Biochemist: The target is the nitrite reductase small subunit NirD: MSHPHHPETWTAVCTVRDIVPNTGVCALVDDKQVAVFRIGRGDEVYAIDNFDPNSQAAVLSRGLVGNLGERLVVASPIYKHHFDLRTGECLEAPEQSVSAYAARVYDGKVWIAAGVAVSEAEEELAA

The starting minibinder is: MEFNNYSEEQQKVFKEIFKEYYEEDSGKPPELAEKYIKKLKKFKNKEDAEDLKDLIKYLFLKQ

This is the structural model for those sequences.
């Protein structure tokens, strides 16, 4: 029902080179503000909601990317809560987690599937 | 917080920025940005320097 049979969910939002390595940009995908991050110089990208429920502000794309242990995170600019870029989990307050979306680079462009929830991404990571 | 996905030269600069900006509550982001942009001229990898310059401008000078 909320799974991979959702056709035409991928939206090209920019070229991968439009994103400075280890930074995020905000994209509007299907009326949602999505924070899209590029990790390193390659084609590794991640997407989560841009809205930080802890601060009630759409700011996560402006956060500082880094690591807490093995987790790849963004630190929100307001109260510095850490959101896992793969899952959207807020590490300090899991009840204030956000959605993560499938993100892929294809033909030099970043594609986001805003209708595909993090559970599809978890299955792919486990493989 | 670690910066594992940055180059070694970038990590050194970011650890200094992180300490001064986040840990010491030290105040003025534009002045920090200018300080650290100057250090980028010493980088061996010029692409890493340009990427970090853009990041610093995005984080501290756009706000």
């Amino acid at each position: 029902m909320s799974h991979p049979h959702h056709p035409e969910t991928w939206t090209a939002v920019c070229t991968v080179r439009d994103i400075v390595p280890n930074t995020g940009v905000c994209a509007l995908v299907d009326d949602k503000q999505v924070a899209v991050f590029r990790i390193g110089r390659g084609d590794e990208v991640y997407a989560i909601d841009n809205f930080d429920p802890n601060s009630q502000a759409a700011v996560l794309s402006r956060g500082l990317v880094g690591n807490l242990g093995e987790r790849l995170v963004v630190a929100s600019p307001i109260y510095k809560h850490h959101f896992d870029l793969r899952t959207g989990e807020c590490l300090e307050a899991p009840e204030q987690s956000v959605s993560a979306y499938a993100a892929r680079v294809y033909d030099g462009k970043v594609w986001i599937a805003a209708g595909v929830a993090v559970s599809e991404a978890e299955e792919e990571l486990a493989a | 917080m670690e910066f594992n996905n940055y180059s070694e030269e970038q990590q050194k600069v970011f650890k200094e920025i992180f300490k001064e900006y986040y840990e010491e509550d030290s105040g003025k982001p534009p002045e920090l940005a200018e300080k650290y942009i100057k250090k980028l001229k010493k980088f061996k990898n010029k692409e890493d320097a340009e990427d970090l310059k853009d990041l610093i401008k995005y984080l501290f000078l756009k706000q």

Structural biologist: All structures and binding outcomes here are predictions, with no measurements behind them.

Biochemist: Would Y58Q hurt the binder's grip on the target?

Structural biologist: No, predicted binding holds steady. In the binder's third helix, Tyr58 rests against target Arg62, whereas glutamine only grazes target Thr23, Gly24 and Arg62. The ring seems dispensable, and the starting design remains the current lead.

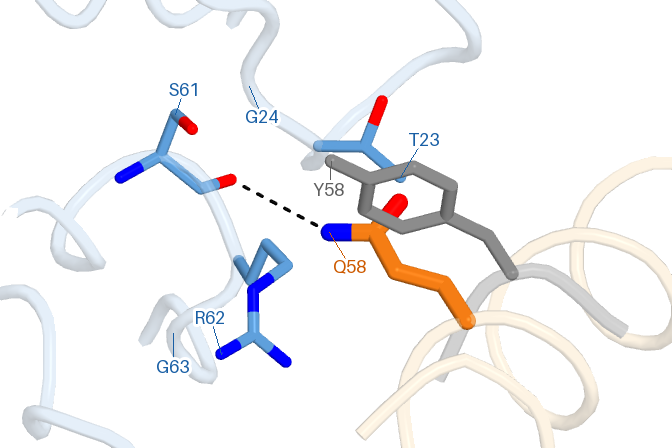
Y58Q near target Thr23, Gly24 and Arg62, with the old side chain gray, the new one orange and target residues blue. These views use one predicted model apiece and draw its polar contacts as dashes; some don't hold up in repeat predictions, and the text doesn't count them.

Biochemist: Imagine a mutant differing from the current lead only by F18Y. How would its affinity compare?

Structural biologist: Predicted affinity is comparable, so the edit is not kept. In the binder's first helix, Phe18 touches target Leu64, while tyrosine instead hydrogen-bonds to target His82. Binder Tyr22 gains contact with target Ala75, and binder Asp25 a salt bridge to target Lys80, but binder Glu47 loses its packing against target Arg41.

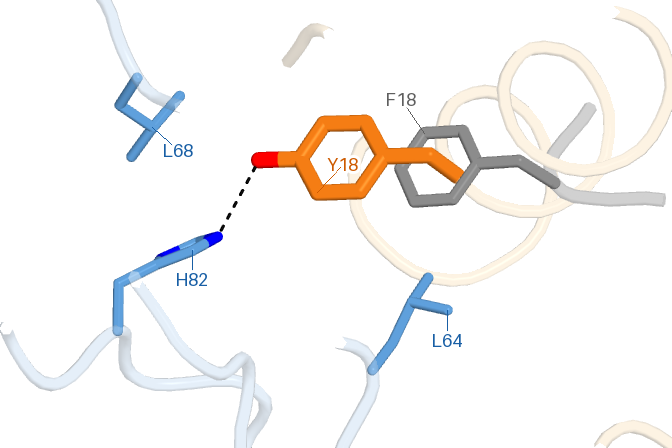
F18Y with target Leu64, Leu68 and His82.

Biochemist: Sort K62G into one of three bins: stronger, weaker or no change.

Structural biologist: No predicted change. Neither lysine nor glycine makes a lasting target contact from this loop near the binder's C-terminus.

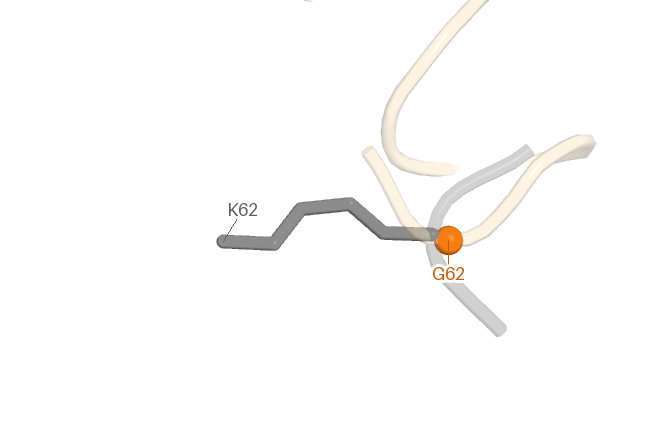
K62G, with the old binder laid onto the new pose and no target residue close enough to draw.

Biochemist: Does E2S compromise recognition of the target?

Structural biologist: No, modelled recognition is unaffected. This binder loop residue hydrogen-bonds to target Asn67 backbone to backbone, which serine does just as glutamate does.

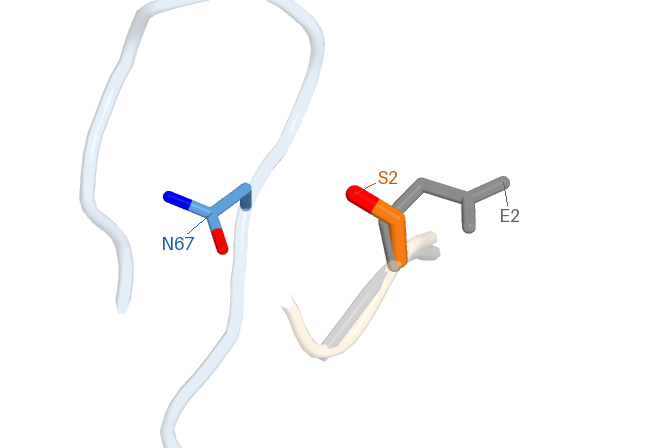
E2S beside target Asn67.

Biochemist: Should the E47R mutant bind worse than the current lead?

Structural biologist: No, it is predicted to bind about equally. Glu47, in the binder's third helix, forms a salt bridge with target Arg41. Arginine keeps the contact but brings like charges together, so the contacts do not explain the tolerance.

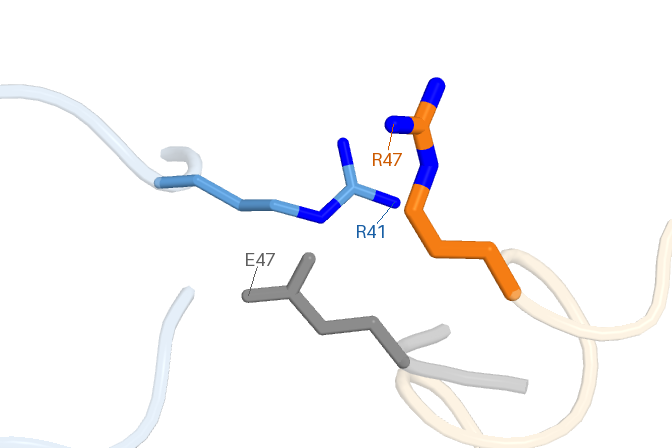
E47R beside target Arg41.

Biochemist: In which direction does N4S push binding?

Structural biologist: Nowhere; computed binding stays put. Asn4, in the binder's N-terminal loop, lies against target Asn67 and bonds to it through the backbone. Serine retains that bond and trades the packing for a further hydrogen bond.

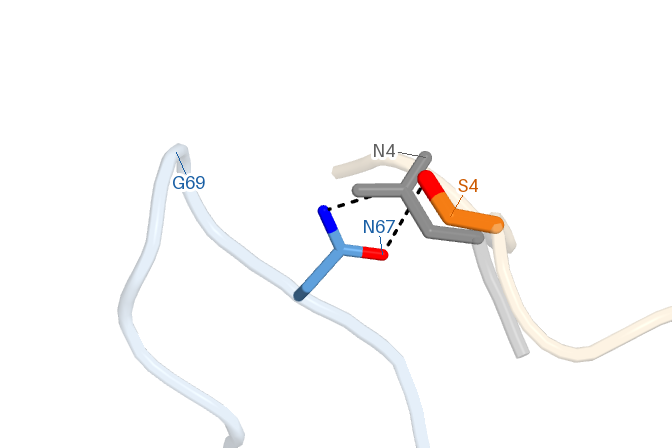
N4S with target Asn67 and Gly69.

Biochemist: Would M1S hurt the binder's grip?

Structural biologist: Yes, it is predicted to weaken binding greatly. Binder Met1 lies across target strand residues Leu64, Val65, Gly66, Leu68 and Ala75. The mutant cannot be placed reliably, so its contacts are unknown, but serine is probably too small and polar for that hydrophobic patch. The starting design still leads.

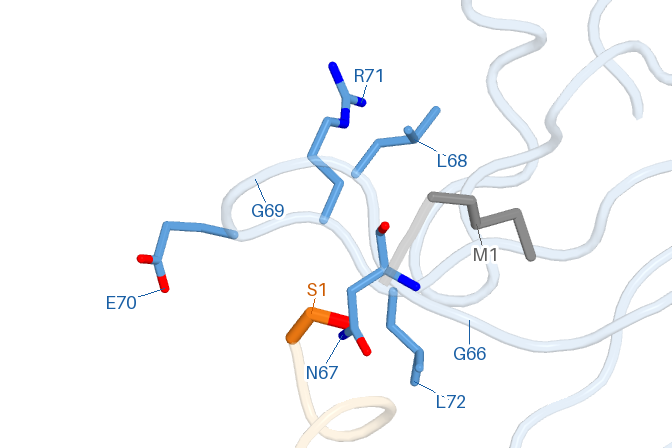
M1S laid onto the earlier design's pose, near target Gly66, Asn67 and Leu68.

Biochemist: Picture the current lead with F18Y+D54Y. How would its affinity compare?

Structural biologist: Predicted affinity is higher, and this becomes the current lead. Binder Tyr18 keeps contact with target Leu64 and hydrogen-bonds to target His82. In the binder's third helix, Tyr54 covers target Val20 and Thr23, where aspartate reaches only Val20. Binder Tyr21, Tyr22 and Asp25 also gain contacts with target Pro77, Ala75 and Lys80, respectively. Since F18Y alone is neutral, the gain may come from D54Y or from the pairing.

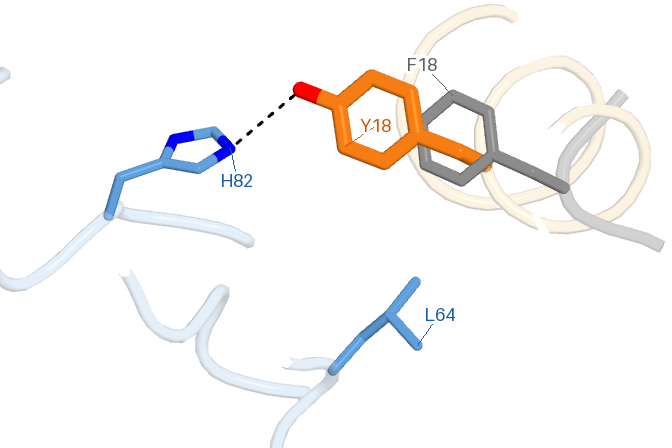
F18Y with target Leu64 and His82.

Biochemist: Which bin takes F3T+D51S: stronger, weaker or no change?

Structural biologist: Weaker, by prediction. In the binder's loop, Phe3 touches target Leu64, but threonine finds no stable partner. In its third helix, Asp51 forms a salt bridge with target Arg41, while serine merely brushes target Val20, Pro21 and Thr23. Binder Asn4 also loses its hydrogen bonding to target Asn67. Either edit could be responsible, and neither is kept.

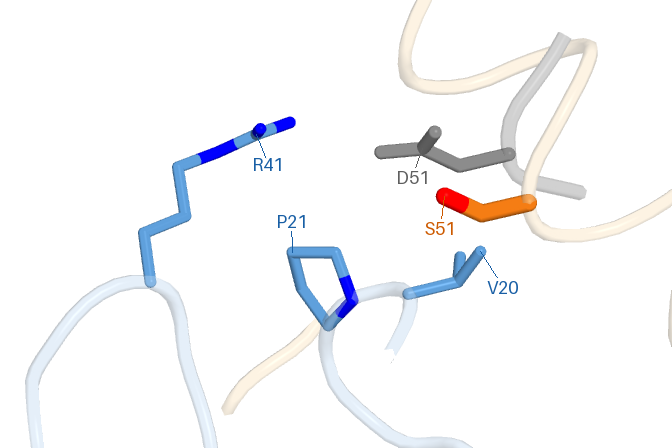
D51S with target Val20, Pro21 and Arg41.

Biochemist: Does Y58Q compromise recognition when made on the current lead?

Structural biologist: No, predicted recognition improves greatly, making this the current lead. Binder Tyr58 here touches target Ser61 and Arg62 and hydrogen-bonds to the serine; glutamine keeps just the arginine contact. Meanwhile, binder Tyr22 gains hydrogen bonds to the backbone of target Ala75 and Ser76, and binder Tyr21 a backbone bond to target Lys80. Perhaps the smaller residue lets the first helix settle. The same edit is neutral in the starting design, so context matters.

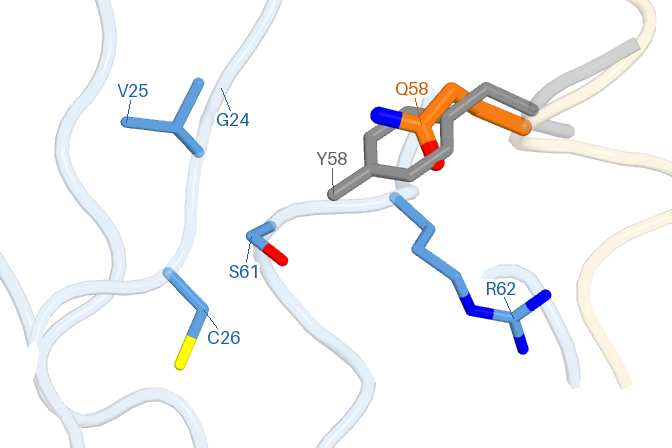
Y58Q with target Gly24, Ser61 and Arg62.

Biochemist: Should the F14L mutant bind worse than that design?

Structural biologist: No, it is expected to bind far better, and it becomes the current lead. Phe14, in the binder's first helix, leans on target Leu64, which leucine hardly reaches. However, binder Leu55 now meets target Leu64, binder Leu59 meets target Gly63, and binder Tyr6 bonds to the backbone of target Asn22. Less bulk may let these residues fit more closely.

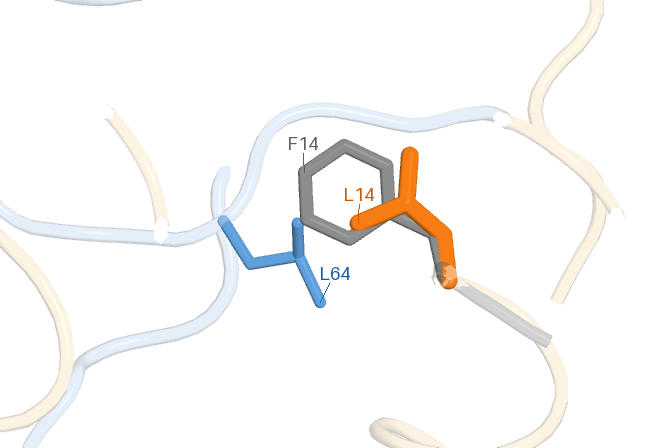
F14L beside target Leu64.

Biochemist: Which way does Q58N move binding?

Structural biologist: Neither way in the predictions, so glutamine stays. The shorter asparagine keeps the packing and backbone hydrogen bond with target Arg62. It loses the bond to the backbone of target Gly24, which apparently matters little.

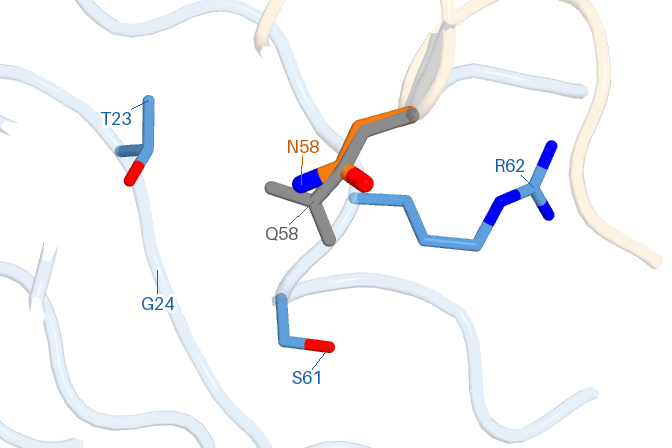
Q58N with target Gly24, Ser61 and Arg62.

Biochemist: Would N4L loosen the binder's hold?

Structural biologist: No, binding is expected to hold steady. Leucine gives up asparagine's side-chain hydrogen bond to target Asn67, but preserves the backbone bond and the packing.

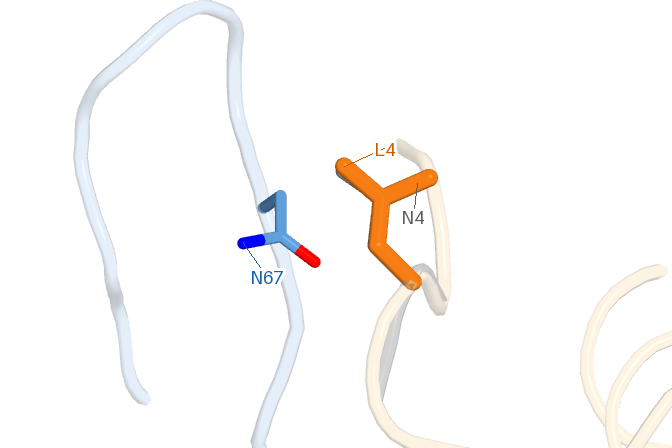
N4L beside target Asn67.

Biochemist: Suppose the only difference is Y54R. How does affinity compare?

Structural biologist: Computed affinity is roughly unchanged. Arginine loses tyrosine's contact with target Thr23 but still lies against target Val20, plausibly using the hydrocarbon part of its side chain.

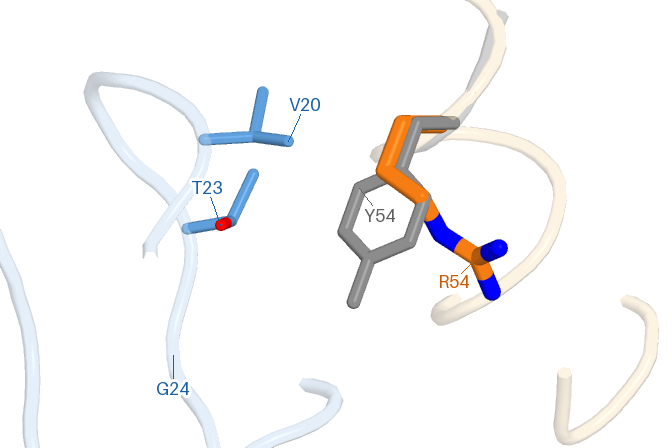
Y54R with target Val20, Thr23 and Gly24.

Biochemist: Would you file N4K under stronger, weaker or no change?

Structural biologist: No change is predicted. Lysine also loses the side-chain hydrogen bond to target Asn67 while still touching it. The backbone bond survives with every residue tried here, which may explain the tolerance.

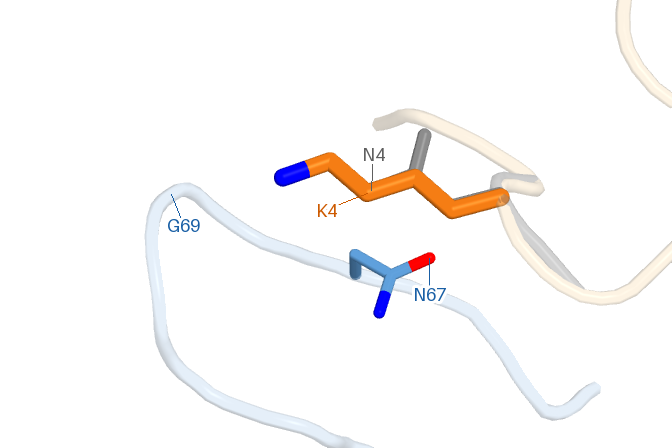
N4K with target Asn67 and Gly69.

Biochemist: Does K62D impair recognition?

Structural biologist: No, predicted recognition is unaffected. In the current lead, binder Lys62 contacts target Arg62 and makes a backbone hydrogen bond to it. Aspartate does both, without forming a salt bridge, while binder Leu59 loses contact with target Leu64. Lysine stays.

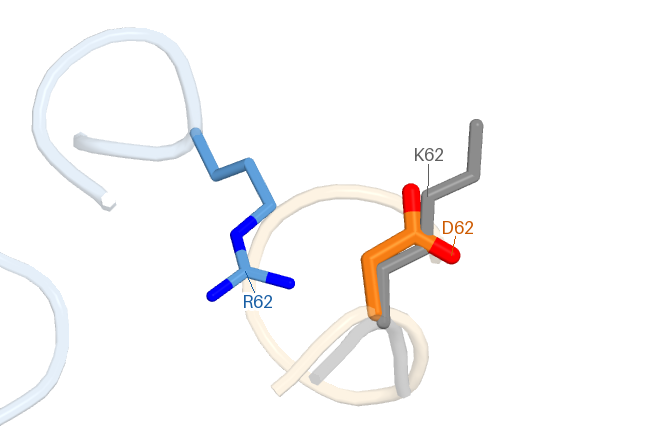
K62D beside target Arg62.

Biochemist: Should M1Q+F3A bind worse than the current lead?

Structural biologist: Yes, it is predicted to bind worse. Binder Met1 and Phe3 together cover target Leu64, Gly66, Leu68 and Val73. Glutamine still touches Gly66 and hydrogen-bonds to target His82 and the Leu64 backbone, while alanine only skims target Asn67. The polar bonds seem not to repay the lost hydrophobic packing, though the two edits' effects cannot be separated.

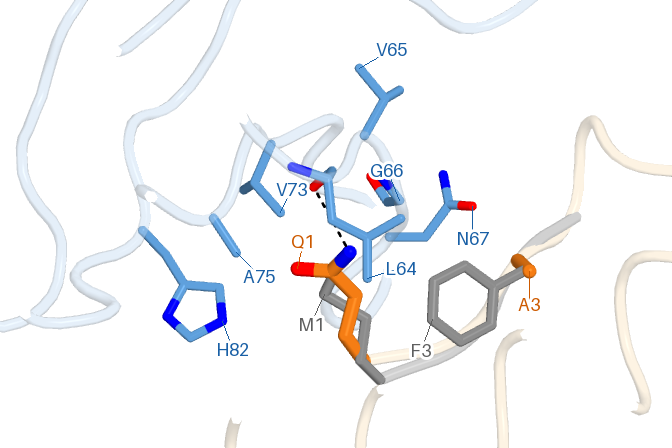
M1Q+F3A with target Leu64, Gly66, Asn67, Val73 and His82.

Biochemist: In which direction does Y54F push binding?

Structural biologist: Modelled binding stays level. Phenylalanine covers target Val20 and Thr23 as tyrosine does, suggesting that the hydroxyl is unnecessary. The current lead is unchanged.

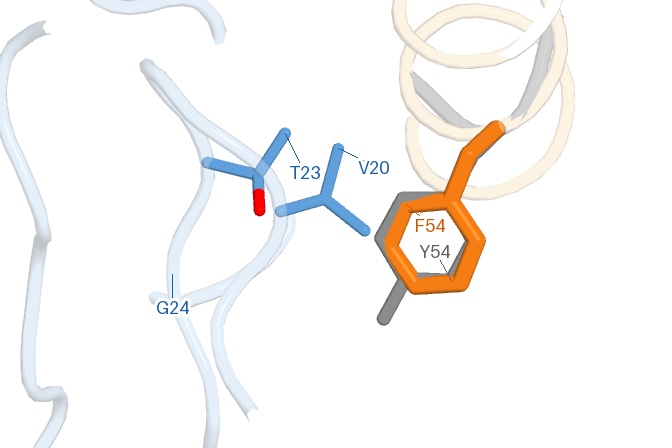
Y54F with target Val20, Thr23 and Gly24.

Biochemist: Would Y21E+L55S hurt the binder's grip?

Structural biologist: Yes, predicted binding weakens. In the binder's first helix, replacing Tyr21 removes packing against target Lys80 and a hydrogen bond to the backbone of target Pro77, although the backbone bond to Lys80 remains. In its third helix, Leu55 contacts target Thr23 and Leu64, whereas serine scarcely reaches Thr23. Lost packing at either position could account for the decline.

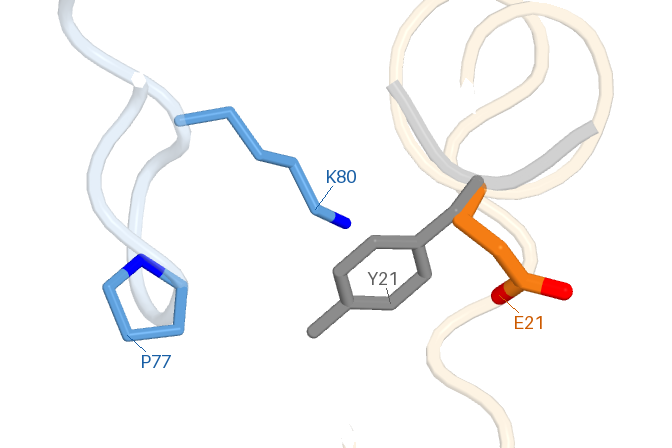
Y21E with target Pro77 and Lys80.

Biochemist: Which design comes out best overall?

Structural biologist: The one carrying F14L+F18Y+D54Y+Y58Q, with a confidently modelled interface and far better predicted binding than the start: MEFNNYSEEQQKVLKEIYKEYYEEDSGKPPELAEKYIKKLKKFKNKEDAEDLKYLIKQLFLKQ

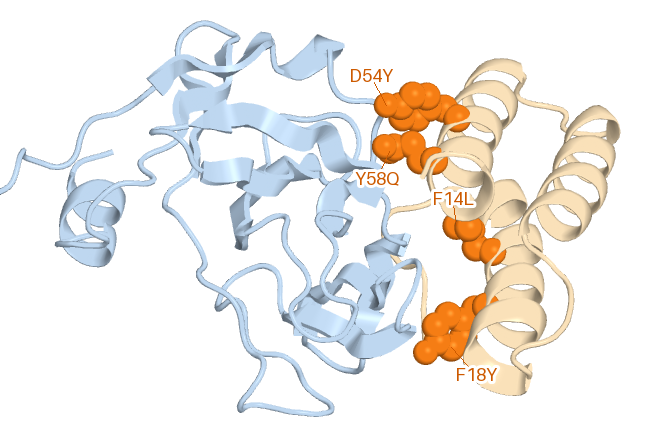
The whole final complex, with the target pale blue, the binder pale orange and side chains that differ from the start as orange spheres.

Biochemist: What does this target want from a binder?

Structural biologist: The predictions favor hydrophobic cover around target Leu64, supplied by binder Met1, Phe3, Leu55 and Leu59. Binder Tyr6, Tyr21 and Tyr22 combine packing with hydrogen bonds to the target's backbone, and binder Tyr18 reaches target His82. Binder Asp25 pairs with target Lys80, and binder Glu47, Asp48 and Asp51 with target Arg41, although position 47 tolerates charge reversal in the starting design.

Bigger is not always better: alongside the other retained edits, the predictions favor leucine at binder position 14 and glutamine or asparagine at 58 over the original rings. Position 54 does equally well with tyrosine, phenylalanine or arginine. Positions 2, 4 and 62, which bond through the backbone, accept every replacement tried. The predictions argue against a small polar residue at position 1, and against the small or polar replacements made jointly at 1 and 3, 3 and 51, or 21 and 55.